Q: The target is the putative enoyl-CoA hydratase echA17 from Hyphomicrobiales.

Its sequence is: MRDFHALLCEMDRYPGPLVCAVRGYAVGGALEFLLHADYVVADPACMVGFPEINHGLLPAAKGMRRAVGKLGLRAAQALLYWGELCDARKALEIGAINEIAAGTDVMSRGVEVCRHLRGKDQKLFAAIKRSLNLTGQMDDASLEAVTIEDLSAYLTEGSSADARARFLSKSSRKT

The starting minibinder is: MRIYRVAFPGGTVIWPFPIPADDDDDADAAGLRQPIDPEADGEVRIGDARVRRVSPDEAAEENRREAERARRRR

Predicted complex (target, then binder):
């Protein structure tokens, strides 16, 4: 049996955009999974929550840490202390999901989001994602050093040099 | 595009959409890729989660069936 904690760690290390489309009841481990995604599109009838306290269970530390990181302490406390489910509208309000798929099915919208993010520079996306996932896990100086290393590697690549050259040529036309 | 179907007890279905880079090194969201080795049985258990790779068409068909079932319960 594979370790669920290790799966969540791999989601953090995945260099590309991780977009989730969800329906049904995303509770406990399912909500932990969603909180490790980069973007979540939910069906309008989706419910989320951490009901563990009502069942004599302790949520995993990684899940609780991620809940604070993504939702803020107050929203995380509300989910964890009450153990009650909230609907998709409330989940959107507190930041547990990014979007409710109104007017289209959740799968179609998830694909649209994937295509949009796929159009971004994937090495730059990966550097940003790495820095965001390290926020709160190291001091500011250490995080800056990692970000500078990632930027330095990006700036020495031919594709990034070409993008900068195109941008600068457009800017010089203004004057 | 690679889509993973992640199912939990109680009827939760999550379809993660890792953005493929079309080569093995970029597809190495190692945790997501390793549980869904093409040479395995196609579905693996990771804690309470059941994880397998599905096509976008298969996922869309499943979503349509679930939406129809939800409407009929009302």
């Amino acid at each position: 049996m594979r370790d669920f904690h290790a799966l969540l760690c791999e989601m953090d290390r995945y260099p590309g955009p991780l977009v989730c489309a969800v329906r049904g009841y995303a509770v406990g481990g399912a909500l932990e999974f969603l909180l490790h995604a980069d973007y979540v599109v939910a069906d309008p009838a989706c419910m989320v929550g951490f009901p563990e306290i009502n069942h004599g269970l302790l949520p995993a530390a990684k899940g609780m840490r991620r809940a604070v990181g993504k939702l803020g302490l107050r929203a995380a406390q509300a989910l964890l202390y009450w153990g009650e489910l909230c609907d998709a509208r409330k989940a959107l309000e507190i930041g547990a999901i990014n979007e409710i798929a109104a007017g289209t099915d959740v799968m179609s919208r998830g694909v649209e989001v994937c295509r949009h993010l796929r159009g971004k520079d994937q090495k730059l996306f990966a550097a940003i994602k790495r820095s965001l996932n390290l926020t709160g896990q190291m001091d500011d100086a250490s995080l800056e050093a990692v970000t500078i290393e990632d930027l330095s590697a990006y700036l020495t690549e031919g594709s990034s040099a070409d993008a900068r050259a195109r941008f600068l040529s457009k800017s010089s036309r203004k004057t | 595009m690679r889509i993973y179907r992640v199912a939990f007890p109680g009827g939760t279905v999550i379809w993660p959409f890792p953005i493929p880079a079309d080569d093995d090194d970029d597809a190495d969201a190692a945790g997501l890729r390793q549980p869904i080795d093409p040479e395995a049985d196609g579905e693996v258990r990771i804690g309470d989660a059941r994880v397998r790779r599905v096509s976008p068409d298969e996922a869309a068909e499943e979503n349509r069936r679930e939406a129809e079932r939800a409407r009929r319960r009302r």

A: Every structure and effect described here comes from a model's prediction and assessment of the interface, and none is measured.

Q: What does F8->L do to the binder?

A: It is predicted to diminish binding greatly. F8, on the binder's first strand, rests against target F4, G29, A30 and F33. With leucine, the model cannot place the binder reliably, which suggests that this site needs the broad aromatic ring. The starting design remains the reference, the best so far.

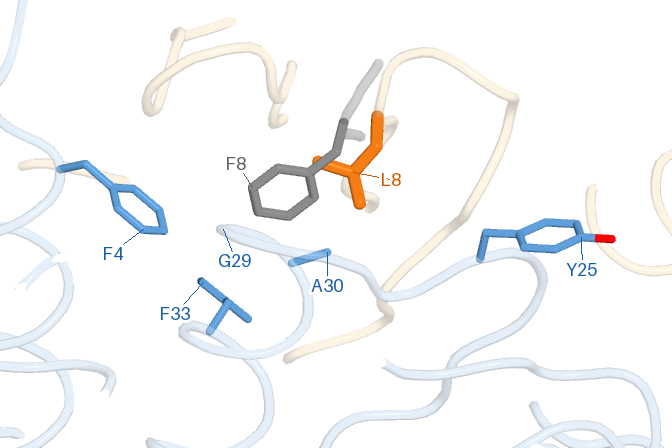
F8->L is overlaid on the earlier pose near target F4, G29, A30 and F33, with the old side chain gray, the new one orange and target residues blue. These views use one predicted model apiece and draw its polar contacts as dashes; the description keeps to bonds found in a majority of the models.

Q: What about A49->L, on the fourth strand?

A: Predicted binding is essentially unchanged. Alanine only grazes target F4, whereas leucine settles against it, but a backbone hydrogen bond between binder V13 and target R23 disappears. The replacement is not kept.

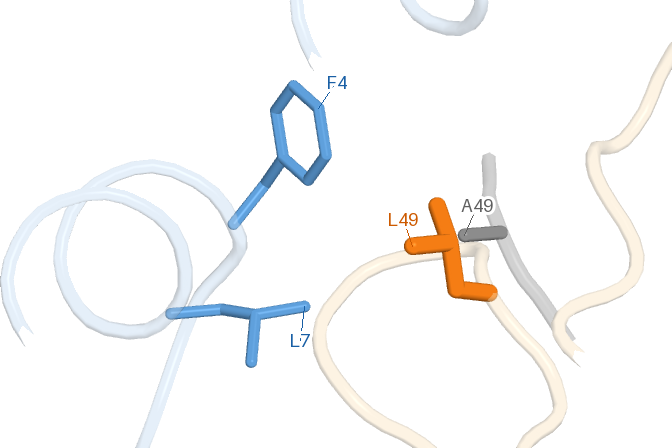
A49->L is shown with target F4 and L7.

Q: And A29->S, in the first helix?

A: The model finds little difference, so alanine stays. It only brushes target Y14, and serine's hydroxyl finds no lasting partner on the target.

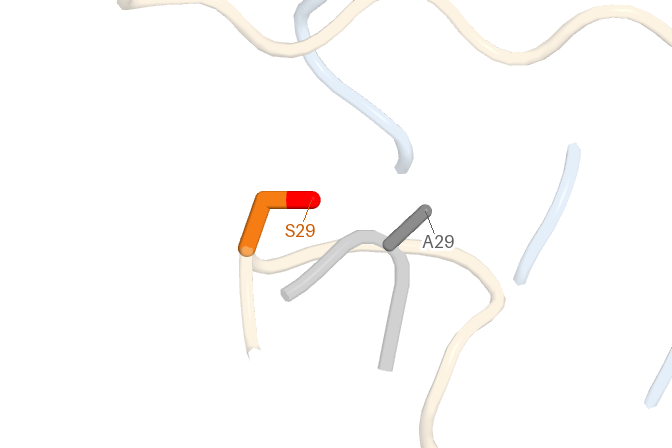
A29->S is shown with the old binder overlaid on the new pose and no target residue near enough to draw.

Q: How does I19->M fare, in the loop after the second strand?

A: It ties with the reference in silico and is set aside. I19 lies against target P17, C114 and R118, and its backbone hydrogen-bonds to target Y14 and P17. Methionine only skims Y14 and R118. Binder P18 picks up a backbone hydrogen bond to Y14, which may partly compensate.

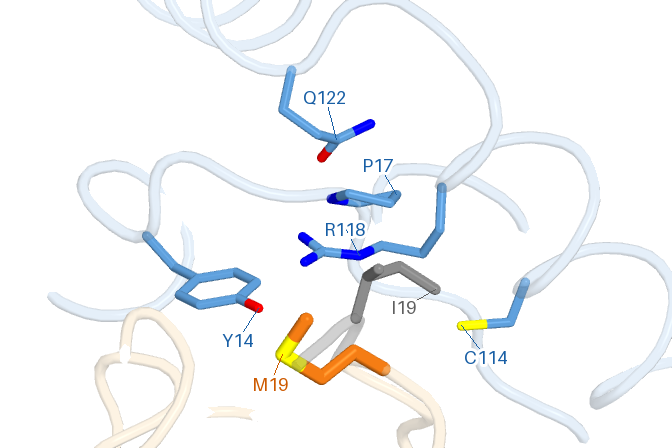
I19->M appears among target Y14, P17, C114, R118 and Q122.

Q: What happens with F8->S?

A: This candidate is far less likely to bind, by the model, and F8 stays. Small, polar serine offers little to the nonpolar patch around target F4 and F33 that the ring covers, and no dependable binding arrangement emerges.

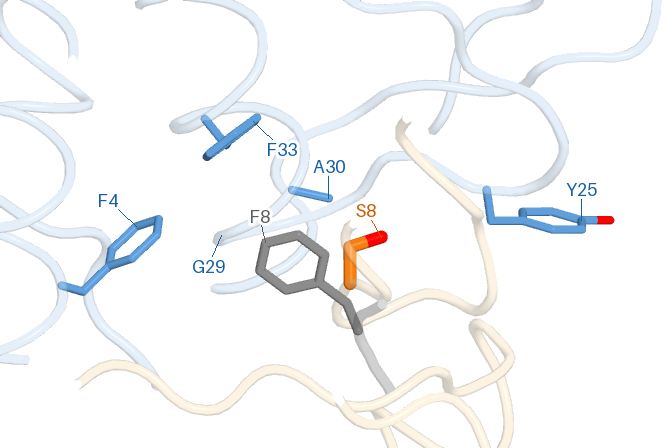
F8->S is shown with target F4, Y25, G29, A30 and F33.

Q: What does A59->I do in the second helix?

A: It leaves predicted binding about the same and is not adopted. Both side chains touch only target M107, so the extra bulk finds no new partner. Binder I19 loses its hold on target Y14 and P17, with no evident net cost.

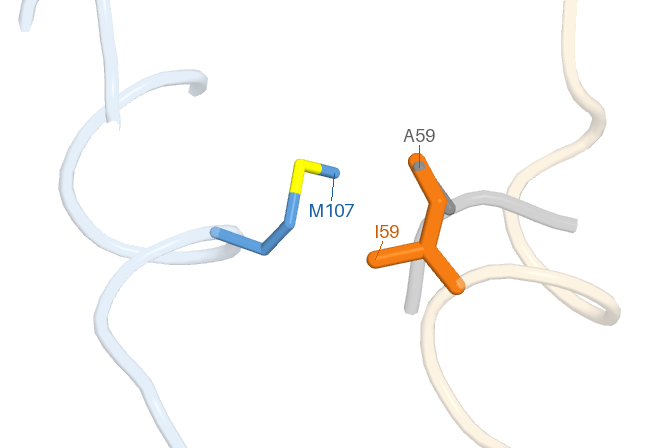
A59->I sits beside target M107.

Q: And P18->A, on the second strand?

A: This is predicted to boost binding, and the candidate becomes the reference. Both residues lean on target Y14. Elsewhere, binder I19 trades target P17 for R115, and binder I46 trades target R2 for D3. These shifts do not clearly explain the gain. One possibility is that alanine, free of proline's backbone restriction, suits the strand better.

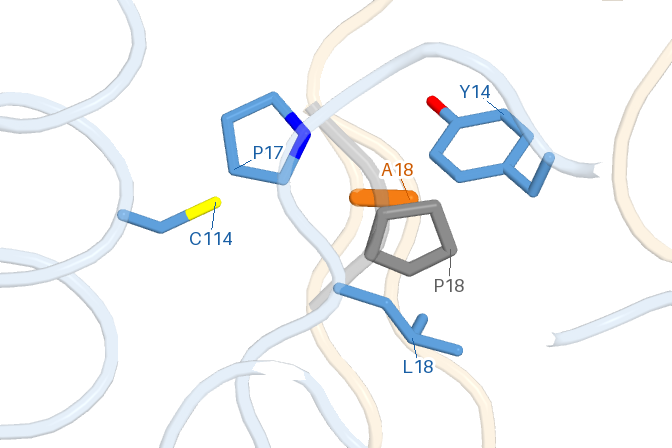
P18->A is shown with target Y14, P17, L18 and C114.

Q: How does V6->W, on the first strand, compare?

A: It underperforms badly in silico, so valine stays. Valine touches target F33, and tryptophan reaches L7 as well. However, binder P16 and F17 lose contact with target C20 and A21, respectively. The bulky ring may crowd the neighboring strand out of its best fit.

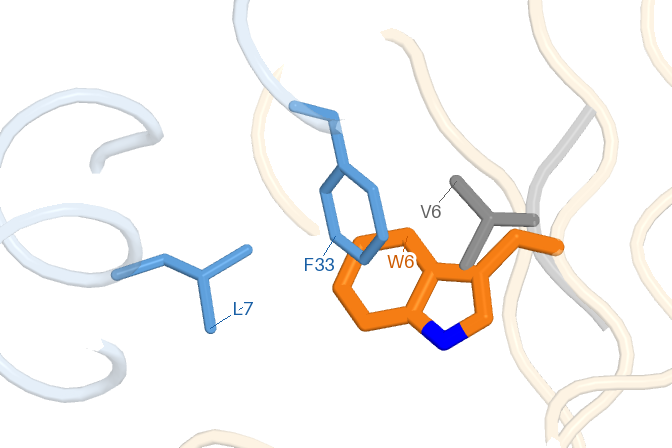
V6->W appears next to target L7 and F33.

Q: What about P35->L, in the first helix?

A: Predicted binding is improved, and L35 joins A18 in the reference. Proline touches only target L7, while leucine spans target R2, A6, L7 and E10. Binder L32 also comes to rest on target E10 and Y14, and binder A29 on target P15. Either the larger side chain or the removal of proline from a helix could be responsible.

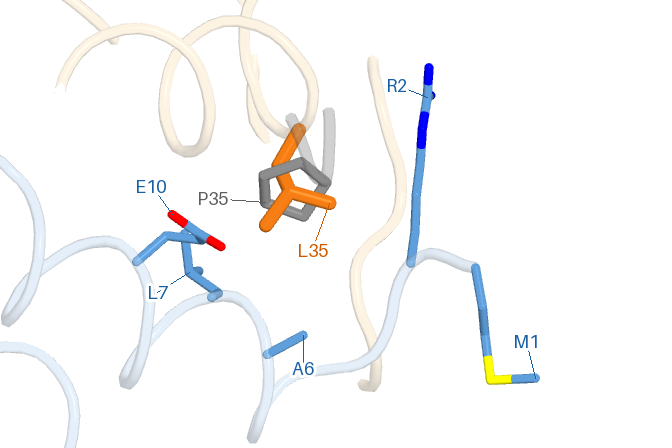
P35->L is shown with target M1, R2, A6, L7 and E10.

Q: What does L35->A do at that same position?

A: It performs about as well in silico, and the reference keeps leucine. Alanine retains target L7 and E10 but gives up R2 and A6, while neighboring helix residues add contacts. Since so small a residue suffices, the earlier gain probably owes more to removing proline than to leucine's size.

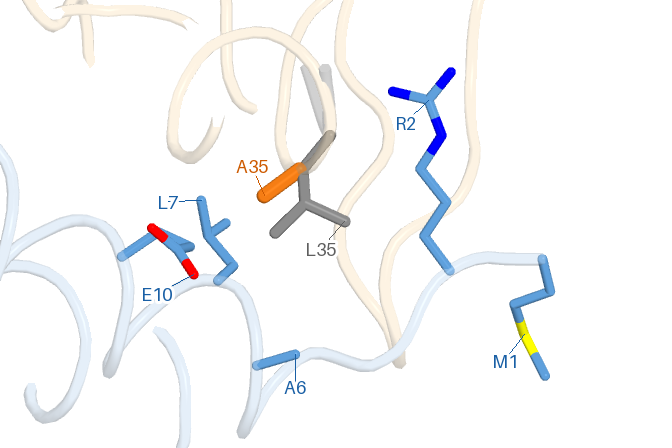
L35->A faces target M1, R2, A6, L7 and E10.

Q: And M1->F, at the binder's N terminus?

A: Predicted binding holds steady, and methionine is retained. It touches target C114, and phenylalanine adds V111, but this extra nonpolar contact brings no apparent benefit.

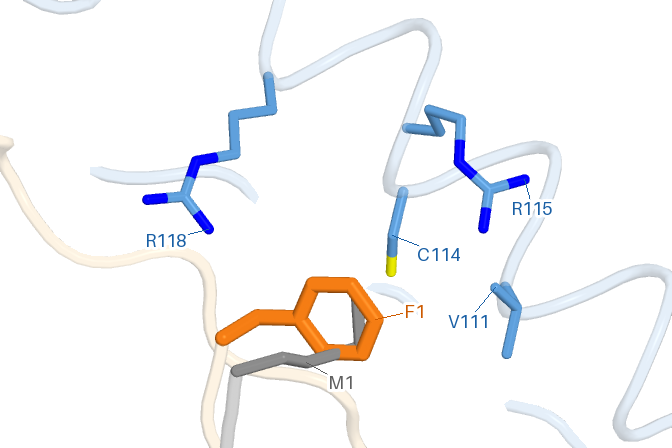
Binder M1->F is shown with target V111, C114, R115 and R118.

Q: How does L35->I fare?

A: It is about as likely to bind, by the model, so leucine remains. Isoleucine still covers target A6, L7 and E10, and a backbone hydrogen bond to target R2 replaces the packing there. Three different side chains thus serve similarly in place of proline.

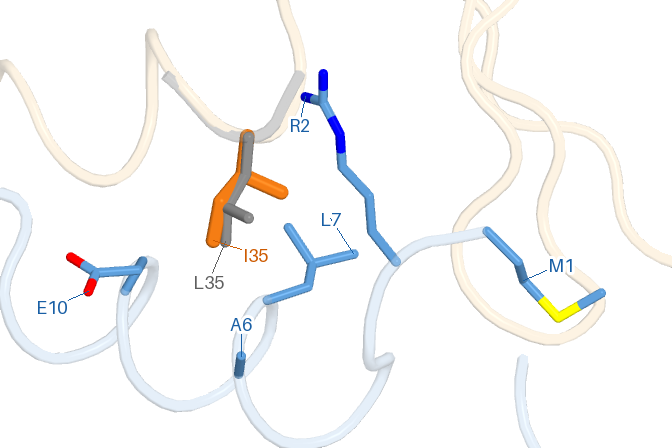
L35->I appears beside target M1, R2, A6, L7 and E10.

Q: What happens with P16->L, on the second strand?

A: It outperforms the reference in silico and is carried forward with A18 and L35. Proline touches target C20 and F33, whereas leucine meets target L18 and F33. Farther off, binder R2 gains a hydrogen bond to target Y14 and binder D22 a salt bridge to target K123, though the second helix sheds some contacts. Leucine may fill this hydrophobic surface better, and may also relax the strand.

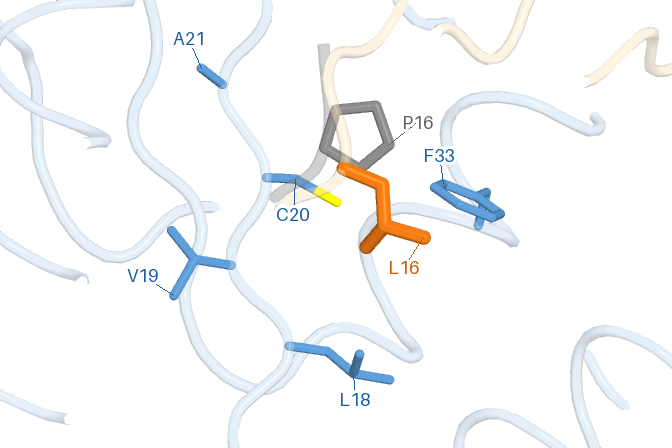
P16->L is shown with target L18, V19, C20, A21 and F33.

Q: And I14->V, along the same strand?

A: Predicted binding barely moves, and isoleucine stays. Valine, one carbon smaller, loses target A30 but keeps C20, V22, F33 and L34, which appears to be enough of this hydrophobic cluster.

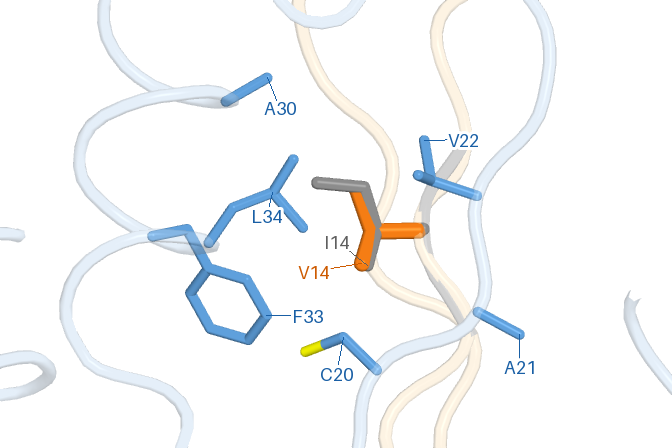
I14->V lies among target C20, A21, V22, A30, F33 and L34.

Q: What does L16->V do?

A: Predicted binding is reduced, so leucine stays. Valine touches target C20 and F33, as proline does, and misses target L18. Binder R2 and I19 also lose their hydrogen bonds to the target. Simply removing proline therefore seems insufficient here, and leucine's longer reach probably matters.

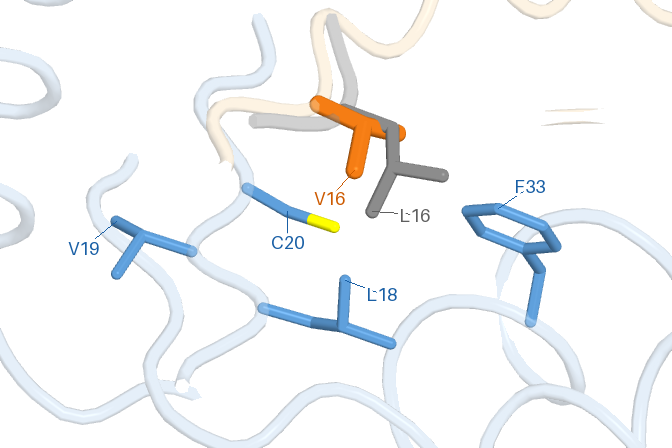
L16->V is shown with target L18, V19, C20 and F33.

Q: How about V6->I?

A: The candidate is level with the reference in silico and is not kept. Isoleucine rests on target F33 just as valine does. The position seems to have room for one more carbon, though not for tryptophan's double ring.

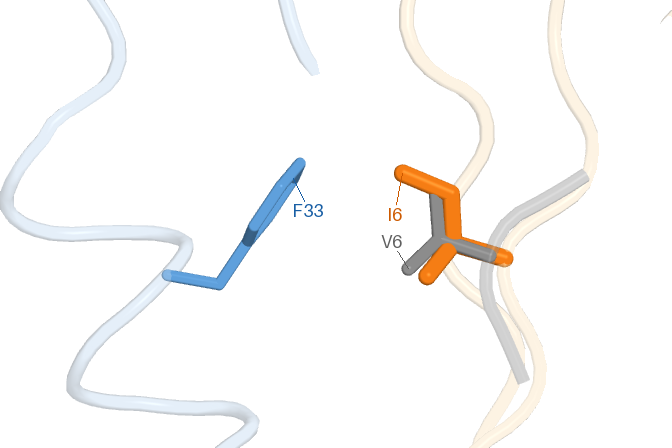
V6->I sits next to target F33.

Q: What comes of I19->V?

A: No real change in binding is predicted, and I19 remains. Valine preserves the backbone hydrogen bonds to target Y14 and P17 and the contacts with P17, C114 and R118, so isoleucine's extra carbon looks dispensable.

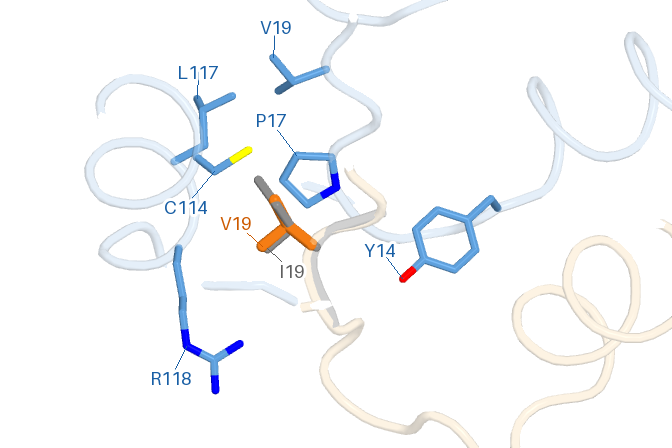
I19->V is shown with target Y14, P17, V19, C114, L117 and R118.

Q: And A18->L?

A: Predicted binding is effectively unchanged, so alanine stays. Leucine keeps the contact with target Y14 and adds target L18, while binder R2 loses its hydrogen bond to Y14. That size makes so little difference fits the idea that proline's backbone is the drawback at this position.

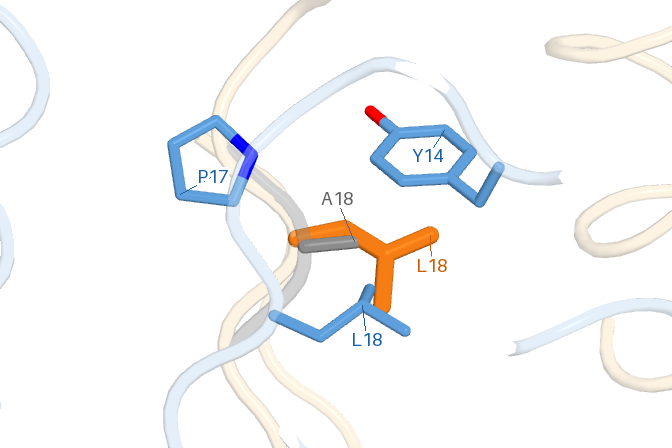
Binder A18->L appears beside target Y14, P17 and L18.

Q: Which design is best overall?

A: The one carrying P16->L/P18->A/P35->L, which is far more likely to bind than the start, by the model, and has a confidently predicted interface.

Its sequence is: MRIYRVAFPGGTVIWLFAIPADDDDDADAAGLRQLIDPEADGEVRIGDARVRRVSPDEAAEENRREAERARRRR

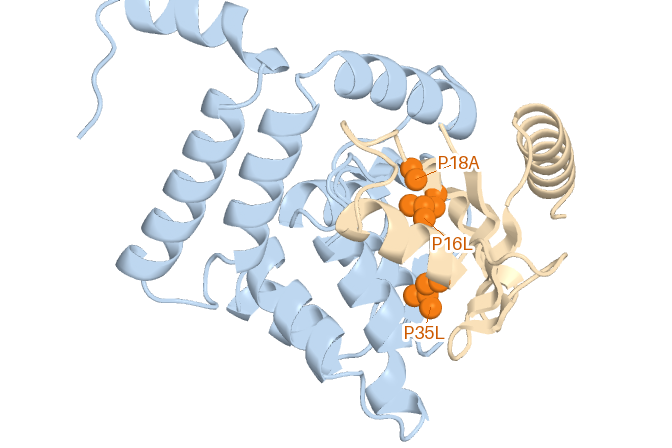
The whole final complex is shown with the target pale blue, the binder pale orange and the side chains of P16->L/P18->A/P35->L as orange spheres.

Q: What does this target want from a binder?

A: The predictions favor a binder strand that pairs with the target's own, through backbone hydrogen bonds from binder W15 and F17 to target A21 and V19, with hydrophobic side chains on both faces. On one face, W15 and F17, neither of them varied here, cover the target helix around M107. On the other, binder V6, F8, I14 and L16 gather around target F33. Binder position 8 favors phenylalanine, position 16 favors leucine's reach, and positions 6 and 14 accept valine or isoleucine.

Other binder positions are more permissive in the model: 18 takes alanine or leucine against target Y14, 19 takes isoleucine, valine or methionine, and 35 takes alanine, leucine or isoleucine against target L7 and E10. The predictions argue against proline at 16, 18 or 35, leucine or serine at 8, tryptophan at 6 and valine at 16. The larger hydrophobic side chains tried at 1, 49 and 59 bring no predicted gain.